Designing an antibody Fv against desulfoferrodoxin

The target is bacterial desulfoferrodoxin: MTKAVEFYKCSLCGNVVEKIINGGGELVCCGQAMNLLKANSSDGAGEKHVPAVEVNGNVVSVKVGSVEHPMTEEHHIAFVVLVTEKTVQRVDLPHTGKPEAVFTLADDDKAVAAYEYCNLHGLWVAEI

The starting Fv, with its heavy chain (HC) and light chain (LC) each numbered sequentially: VH: EVQLLESGPELVRLGASVKVSCKASGYDIVYWSTYWVKQSHGKSLEWIGYIYAAGRKESYNQKFKGKATLTVDKSSSTAFMHLNSLTSEDSAVYYCARLLLDSEVPEPEAYWGQGTSVTVSS VL: DIVMTQAAPSVPVTPGESVSISCRSSKSLLDSFGNTVLYWFLQRPGQSPQLLIYRVSNRFSGVPDRFSGSGSGTAFTLRISKVEAEDVGVYYCMQNLKEPLTFGGGTKLDVK

The two are predicted to dock like this:
């Protein structure tokens, strides 16, 4: 259960939240239920959005994607999440930087999946 | 260097199936979309679909849903197109291609296989 | 589906002359990012298609500058100045705005 995370989005205001503990209730924003984001489901190009992951020892490098995604105020990668067997780690990205993040694993930990969120094309995942 | 090498010509019976292969070299096929395009003799090009294996994402032209199935085998670096229930209208040259034509990519990519002739005989 | 129409199935040309090939789409090819997603491919005899022009007017890498593209909205033109013998083949326009991706019927450049 360190293999996947749940993100929800409000279609009215754009709030994105992670449900860390599933209590069974309905998430509501702006007077309506929030939408569970399904990874890899939008019409964006996979080459720009599916995280490209490289593991070197305890260092996990994530680039978005194998073709570099635009980083502008209008169209950018907002954050990258690494899921490990023991942790969930997030790097927030400025829209003026490169669409990449670097993570460090503890010695007895293993990377499982990397997620990224594009402000126009939603949630994307690569399993490791 | 990027290359796509398709399987050789196929002569197949009406109602049978065929599997066309497209071996990619010079890159990891899992991280690039592979497109399939049909060209009947003397006719234009028709898009069949594409597969992007890393994201488990595929898309088909509605005309070919149920006719064509696209897969990728990472270990052999090969994309496959399976055509079922062949008719004379399936006789064509079939191309695989690595295309990146997204409007926000500054420079597109276009690499084509050499084409596979499929002939359906009665 | 977006219909791509190339009204001329062939165009005769003498080497050294210029030629224009027309393509029309059934709807505007302008996307939400301000790009017009119209592409031109050449298929020489016995060969695979090759990309010539992307997004209306941009020459793909390695394409000679005698090839140029223009147009907007629903009407597009590929111009070949000073046609050479190697330019023989069938020219296709294609749209990438909406799936299914669609090609024009092709225009054969009949040199001599």
């Amino acid at each position: 259960m360190t293999k996947a995370v749940e993100f929800y989005k409000c279609s009215l205001c754009g709030n994105v939240v992670e449900k860390i503990i599933n209590g069974g209730g309905e998430l509501v924003c702006c007077g309506q239920a929030m939408n569970l984001l399904k990874a890899n489901s939008s019409d964006g190009a996979g080459e720009k959005h599916v995280p490209a992951v490289e593991v070197n020892g305890n260092v996990v490098s994530v680039k978005v994607g194998s073709v570099e995604h635009p980083m502008t105020e209008e169209h950018h990668i907002a954050f990258v999440v690494l899921v490990t067997e023991k942790t969930v780690q997030r790097v927030d990205l400025p829209h003026t930087g490169k669409p990449e993040a670097v993570f460090t694993l503890a010695d007895d930990d293993k990377a499982v999946a990397a997620y990224e969120y594009c402000n126009l094309h939603g949630l994307w995942v690569a399993e490791i | 260097e990027v290359q796509l090498l398709e399987s050789g010509p196929e002569l197949v019976r009406l109602g049978a199936s065929v599997k066309v292969s497209c071996k990619a070299s010079g890159y990891d096929i899992v991280y690039w979309s592979t497109y399939w395009v049909k060209q009947s003799h003397g006719k234009s090009l028709e898009w069949i679909g594409y597969i992007y294996a890393a994201g488990r994402k595929e898309s088909y032209n509605q005309k070919f849903k149920g006719k064509a199935t696209l897969t990728v085998d990472k270990s052999s670096s090969t994309a496959f197109m399976h055509l079922n229930s062949l008719t004379s209208e399936d006789s064509a040259v079939y191309y695989c291609a690595r295309l990146l034509l997204d409007s926000e990519v500054p420079e597109p990519e276009a690499y084509w296989g050499q084409g596979t002739s499929v002939t359906v005989s009665s | 589906d977006i219909v791509m129409t190339q009204a001329a199935p062939s165009v005769p040309v003498t080497p050294g002359e210029s030629v224009s090939i027309s393509c029309r789409s059934s709807k505007s090819l302008l996307d939400s990012f301000g790009n017009t997603v119209l592409y031109w491919f050449l298929q020489r005899p016995g060969q695979s298609p090759q990309l010539l022009i992307y997004r209306v007017s941009n020459r793909f890498s390695g394409v000679p500058d005698r090839f140029s593209g223009s147009g907007s909205g629903t009407a597009f033109t590929l111009r070949i100045s000073k046609v050479e013998a190697e330019d023989v083949g069938v020219y296709y326009c294609m749209q990438n705005l909406k799936e299914p991706l669609t090609f024009g019927g092709g225009t054969k450049l009949d040199v001599k």

Nothing here has been measured in the lab; all structures and effects on binding are computed predictions.

Relative to the starting design, would HC Y31R be expected to raise or lower binding? Raise it, most likely. In CDR-H1, tyrosine only hydrogen-bonds to target S66 through its own backbone. Arginine uses its side chain to bond with S66 and the backbone of target V50 and P51, and it rests against A52. Its long reach and hydrogen-bond donors probably suit these backbone carbonyls. This design becomes the parent, the best so far and the base for further swaps.

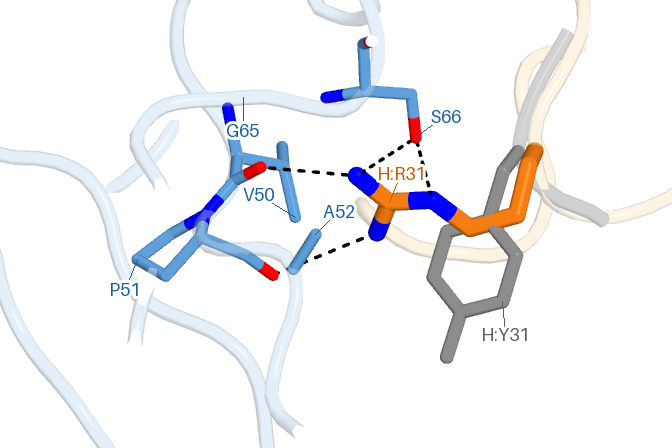
HC Y31R, with the old side chain in gray, the new one in orange and target V50, P51, A52 and S66 in blue. Only one of the repeated predictions is pictured each time, with dashes for its possible hydrogen bonds; only those that persist from model to model count as bonds in the text.

True or false: HC K57Y would boost affinity for the target. False; predicted affinity falls sharply. The parent's CDR-H2 lysine hydrogen-bonds to the backbone of target S42 and lies against W124. The tyrosine variant cannot be placed reliably, so its contacts are unknown, but a rigid ring may be unable to follow lysine's flexible path. HC K57 stays.

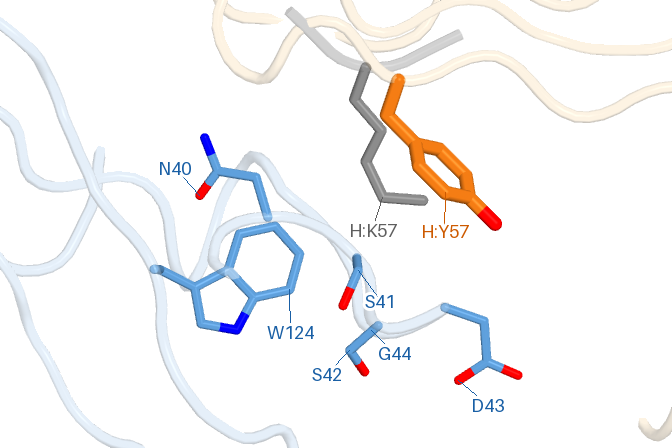
HC K57Y beside target N40 through G44 and W124.

Does HC L100R make the complex less stable? Yes, the modelled association is far less stable. Leucine in CDR-H3 sits against target E47 and V67. Arginine might seem a natural partner for the glutamate, but this round yields no trustworthy structure to show what it does. The spot may prefer a compact, nonpolar side chain, and the parent keeps leucine.

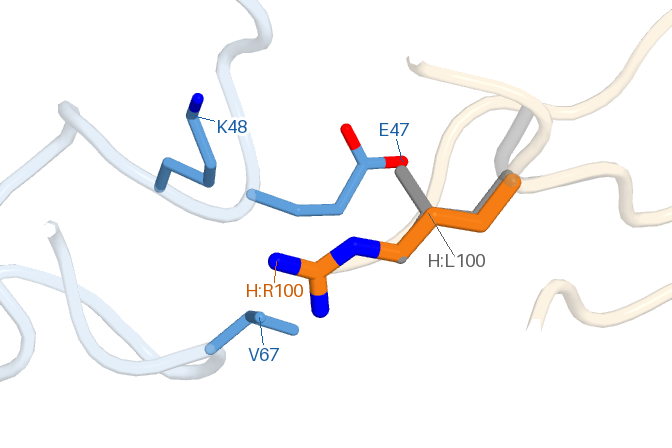
HC L100R laid onto the parent's pose, with target E47, K48 and V67.

Can I make HC Y52F without expecting to lose binding? Yes, binding is predicted to improve. Removing the hydroxyl from this CDR-H2 ring costs a hydrogen bond to the backbone of target G46, while the packing against G46, E47 and V50 survives. Perhaps that bond does not repay the cost of stripping water from the hydroxyl. HC F52 is carried forward.

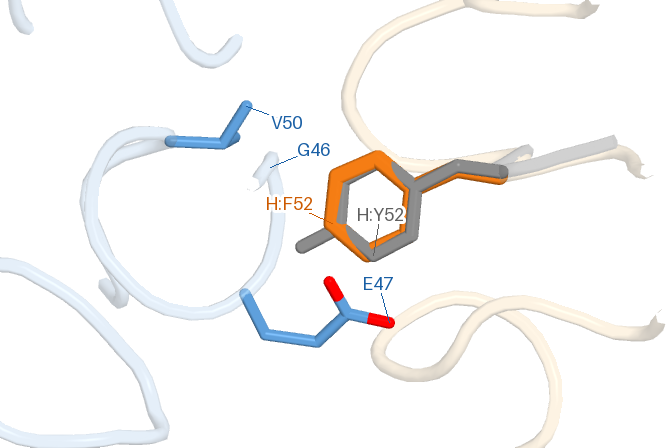
HC Y52F with target G46, E47 and V50.

Would HC D102Q be a gain or a loss for binding? A predicted loss. The CDR-H3 aspartate touches target A45 and K48 and forms a salt bridge with the lysine. Neutral glutamine retains only the A45 contact, which suggests that the negative charge matters here. The swap is dropped.

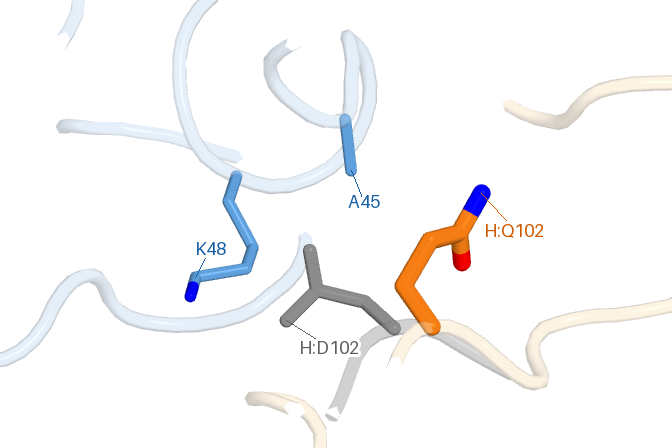
HC D102Q near target A45 and K48.

Is the Fv a worse binder than the parent after HC W32H? No, it is predicted to bind about as well. Tryptophan in CDR-H1 leans on target E47 and V67, whereas the smaller histidine only grazes E47. The contacts do not explain why losing that packing costs so little. With nothing gained, HC W32 remains.

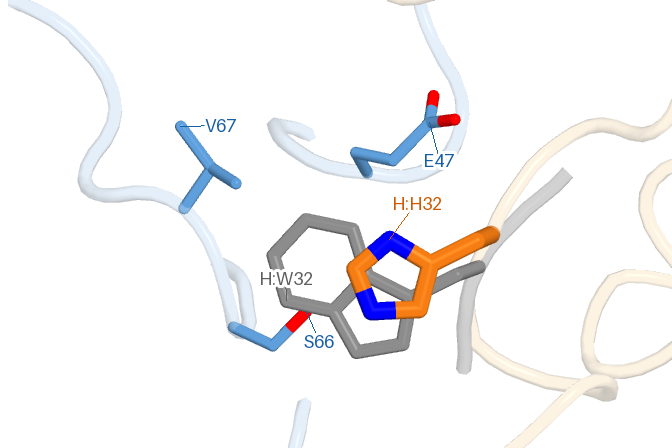
HC W32H alongside target E47, S66 and V67.

Relative to the parent, would HC E104D be expected to raise or lower binding? Lower it, most likely. Either acid at this CDR-H3 position forms a salt bridge with target K48 and a hydrogen bond to H75, so the contacts alone give no reason. Aspartate is one carbon shorter and may reach the same partners with poorer geometry. Glutamate is kept.

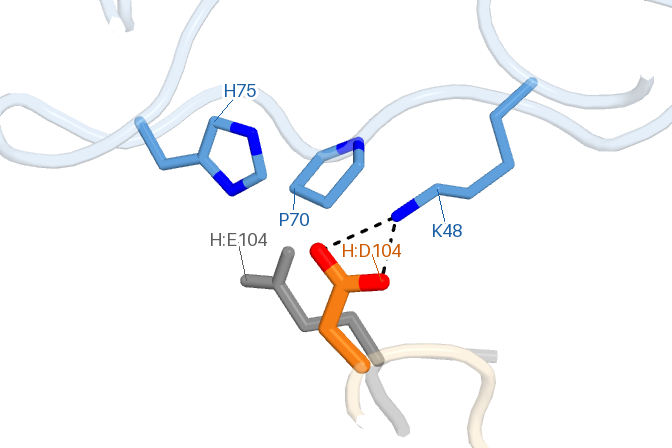
HC E104D with target K48, P70 and H75.

True or false: HC R31S would increase affinity. False; computed affinity goes down. Arginine bonds to target S66 and the backbone of V50 and P51, and packs against V50 and A52. Serine merely brushes target E47 and S66, and seems too short to replace that network. HC E104 picks up packing against target P70 and H75, evidently without making up the difference. HC R31 stays.

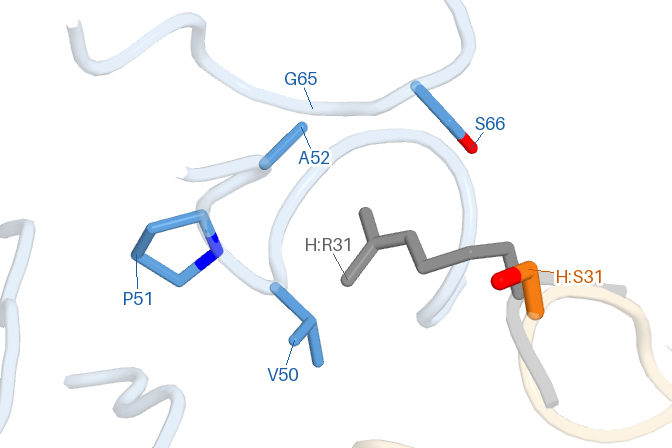
HC R31S beside target V50, P51, A52 and S66.

Does HC S33G make the association less stable? Yes, it is predicted to be less stable. Serine in CDR-H1 holds target E47 through both its backbone and its hydroxyl, while glycine can offer only the backbone bond. HC Y50 gains a hydrogen bond to E47 and HC E104 settles against target H75, yet these appear not to replace the hydroxyl. The parent retains serine.

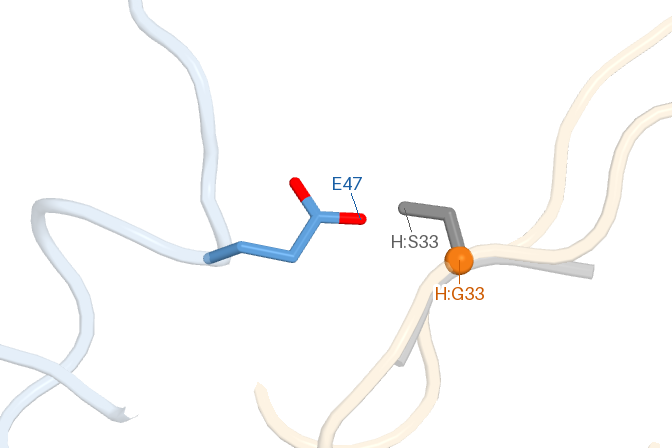
HC S33G next to target E47.

Can I put HC L100R into the present parent, which carries HC F52, without expecting to lose binding? No, predicted binding drops. In this round arginine has a modelled position: it keeps leucine's contact with target V67, loses the one with E47 and forms no salt bridge. A charge brought into the interface without a partner could explain the loss. Leucine stays.

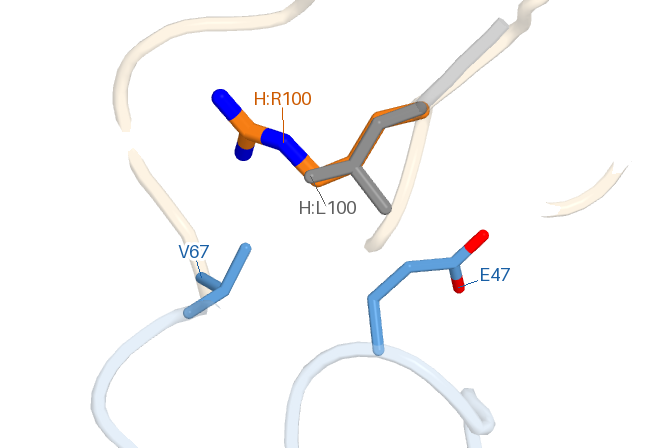
HC L100R with target E47 and V67.

Would HC F52H be a gain or a loss for binding? A gain, by prediction. Histidine covers target G46, E47 and V50 just as phenylalanine does. Elsewhere, HC W32 now meets target S66 and HC E104 meets target P70. A smaller, polar ring may fit better beside backbone and an acid, though the unchanged local contacts leave the cause uncertain. The design with HC H52 becomes the parent.

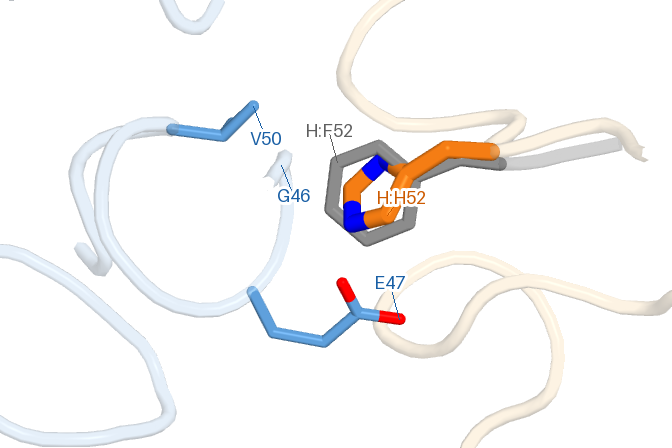
HC F52H beside target G46, E47 and V50.

Is the Fv a worse binder than the parent after HC S33Y? Yes, it is predicted to bind far worse. Tyrosine keeps the backbone bond to target E47, adds bonds to the backbone of G44 and G46, and lies across A45, G46 and E47. HC R31 also gains a backbone bond to target S66. However, serine's side-chain bond to E47 is gone, and the ring probably crowds this stretch of the target. The swap is discarded.

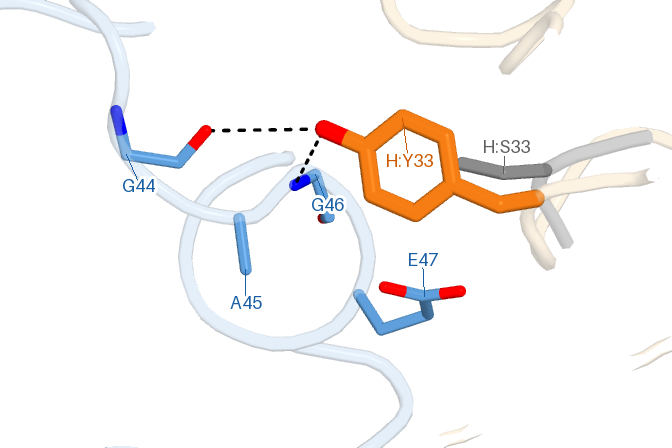
HC S33Y with target G44, A45, G46 and E47.

Would HC G55P be expected to raise or lower binding compared with the parent? Lower it, most likely. Glycine in CDR-H2 makes a backbone hydrogen bond to target N40, which proline trades for packing against N40 and V50. HC H52 also loses touch with target E47 and V50, and HC R56 loses its salt bridge to target E127. Proline lacks an amide hydrogen and restricts the backbone, so it plausibly reshapes the loop. Glycine remains.

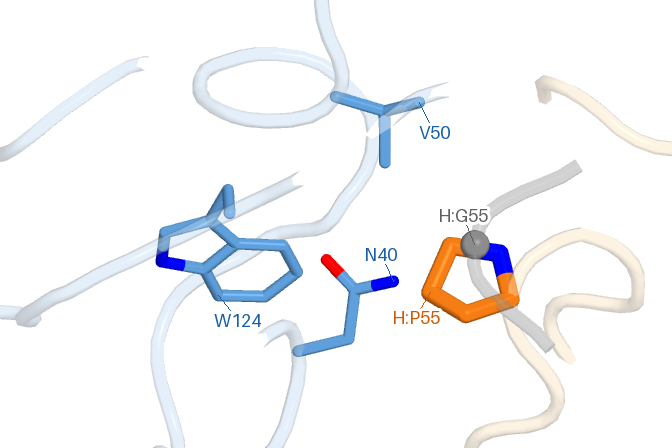
HC G55P near target N40, V50 and W124.

True or false: HC G55A would boost affinity. False; modelled affinity stays about level. Alanine preserves glycine's backbone bond to target N40, so a methyl group seems to be tolerated. HC R31 gains contact with target V50 and HC E104 with target H75, while HC H52 loses contact with target E47. The parent is unchanged.

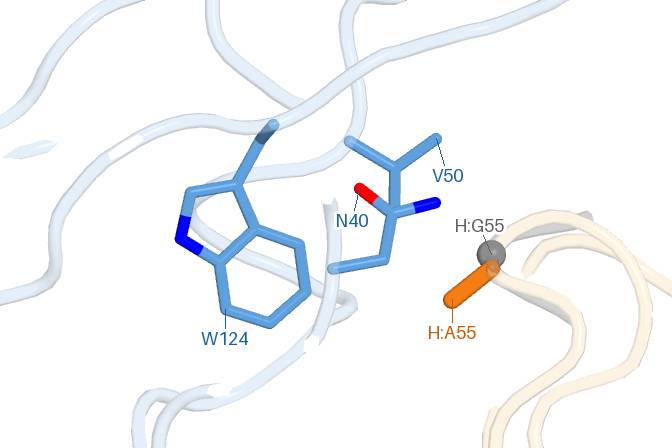
HC G55A near target N40, V50 and W124.

Does HC S33H make the complex less stable? Yes, the predicted association is much less stable. Like serine, histidine bonds to target E47 through both backbone and side chain. It also presses against A45 and E47, while HC W32 loses its contact with target S66. Taken with the glycine and tyrosine rounds, this suggests that the position needs a hydrogen-bond donor that is also small. HC S33 is kept.

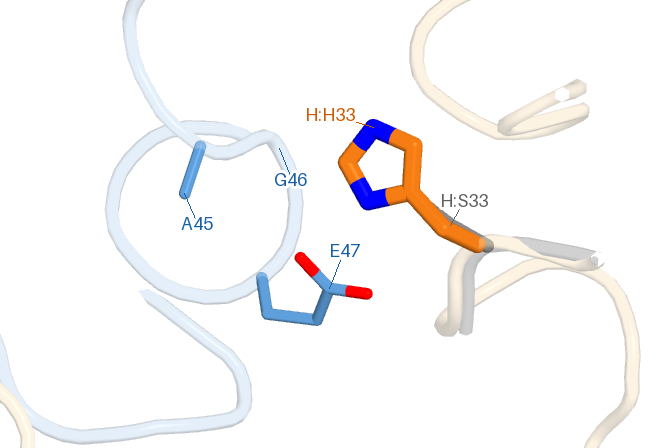
HC S33H with target A45, G46 and E47.

The best design overall carries HC Y31R and HC Y52H, the latter reached by way of phenylalanine. It is predicted to bind far better than the start, with a confidently modelled interface.

Its sequence is: VH: EVQLLESGPELVRLGASVKVSCKASGYDIVRWSTYWVKQSHGKSLEWIGYIHAAGRKESYNQKFKGKATLTVDKSSSTAFMHLNSLTSEDSAVYYCARLLLDSEVPEPEAYWGQGTSVTVSS VL: DIVMTQAAPSVPVTPGESVSISCRSSKSLLDSFGNTVLYWFLQRPGQSPQLLIYRVSNRFSGVPDRFSGSGSGTAFTLRISKVEAEDVGVYYCMQNLKEPLTFGGGTKLDVK

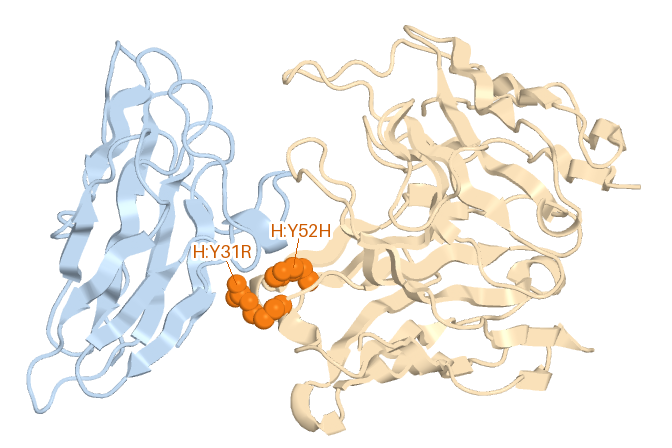
The final complex, with the target in pale blue, the Fv in pale orange and the side chains changed by HC Y31R and Y52H as orange spheres.

Against this target, the predictions favor a close fit around target E47. That means a small hydrogen-bonding serine at HC 33, leucine rather than arginine at HC 100, and a compact ring at HC 52, where histidine does best of those tried. HC W32 also packs here, though histidine serves about as well.

Around that center, they favor a long donor, HC R31, reaching the backbone of target V50 and P51, and acids facing target K48: aspartate at HC 102 and the longer glutamate at HC 104. CDR-H2 does well with glycine or alanine at HC 55 bonding to target N40, and lysine at HC 57 beside target S42 and W124. HC R56 pairs with target E127 and LC F33 rests on target H75 and L120, but neither is varied in these rounds. The changes to avoid are bulk or loss of the hydroxyl at HC 33, tyrosine at HC 57, proline at HC 55, arginine at HC 100, loss of charge at HC 102, and shortening at HC 31 or 104.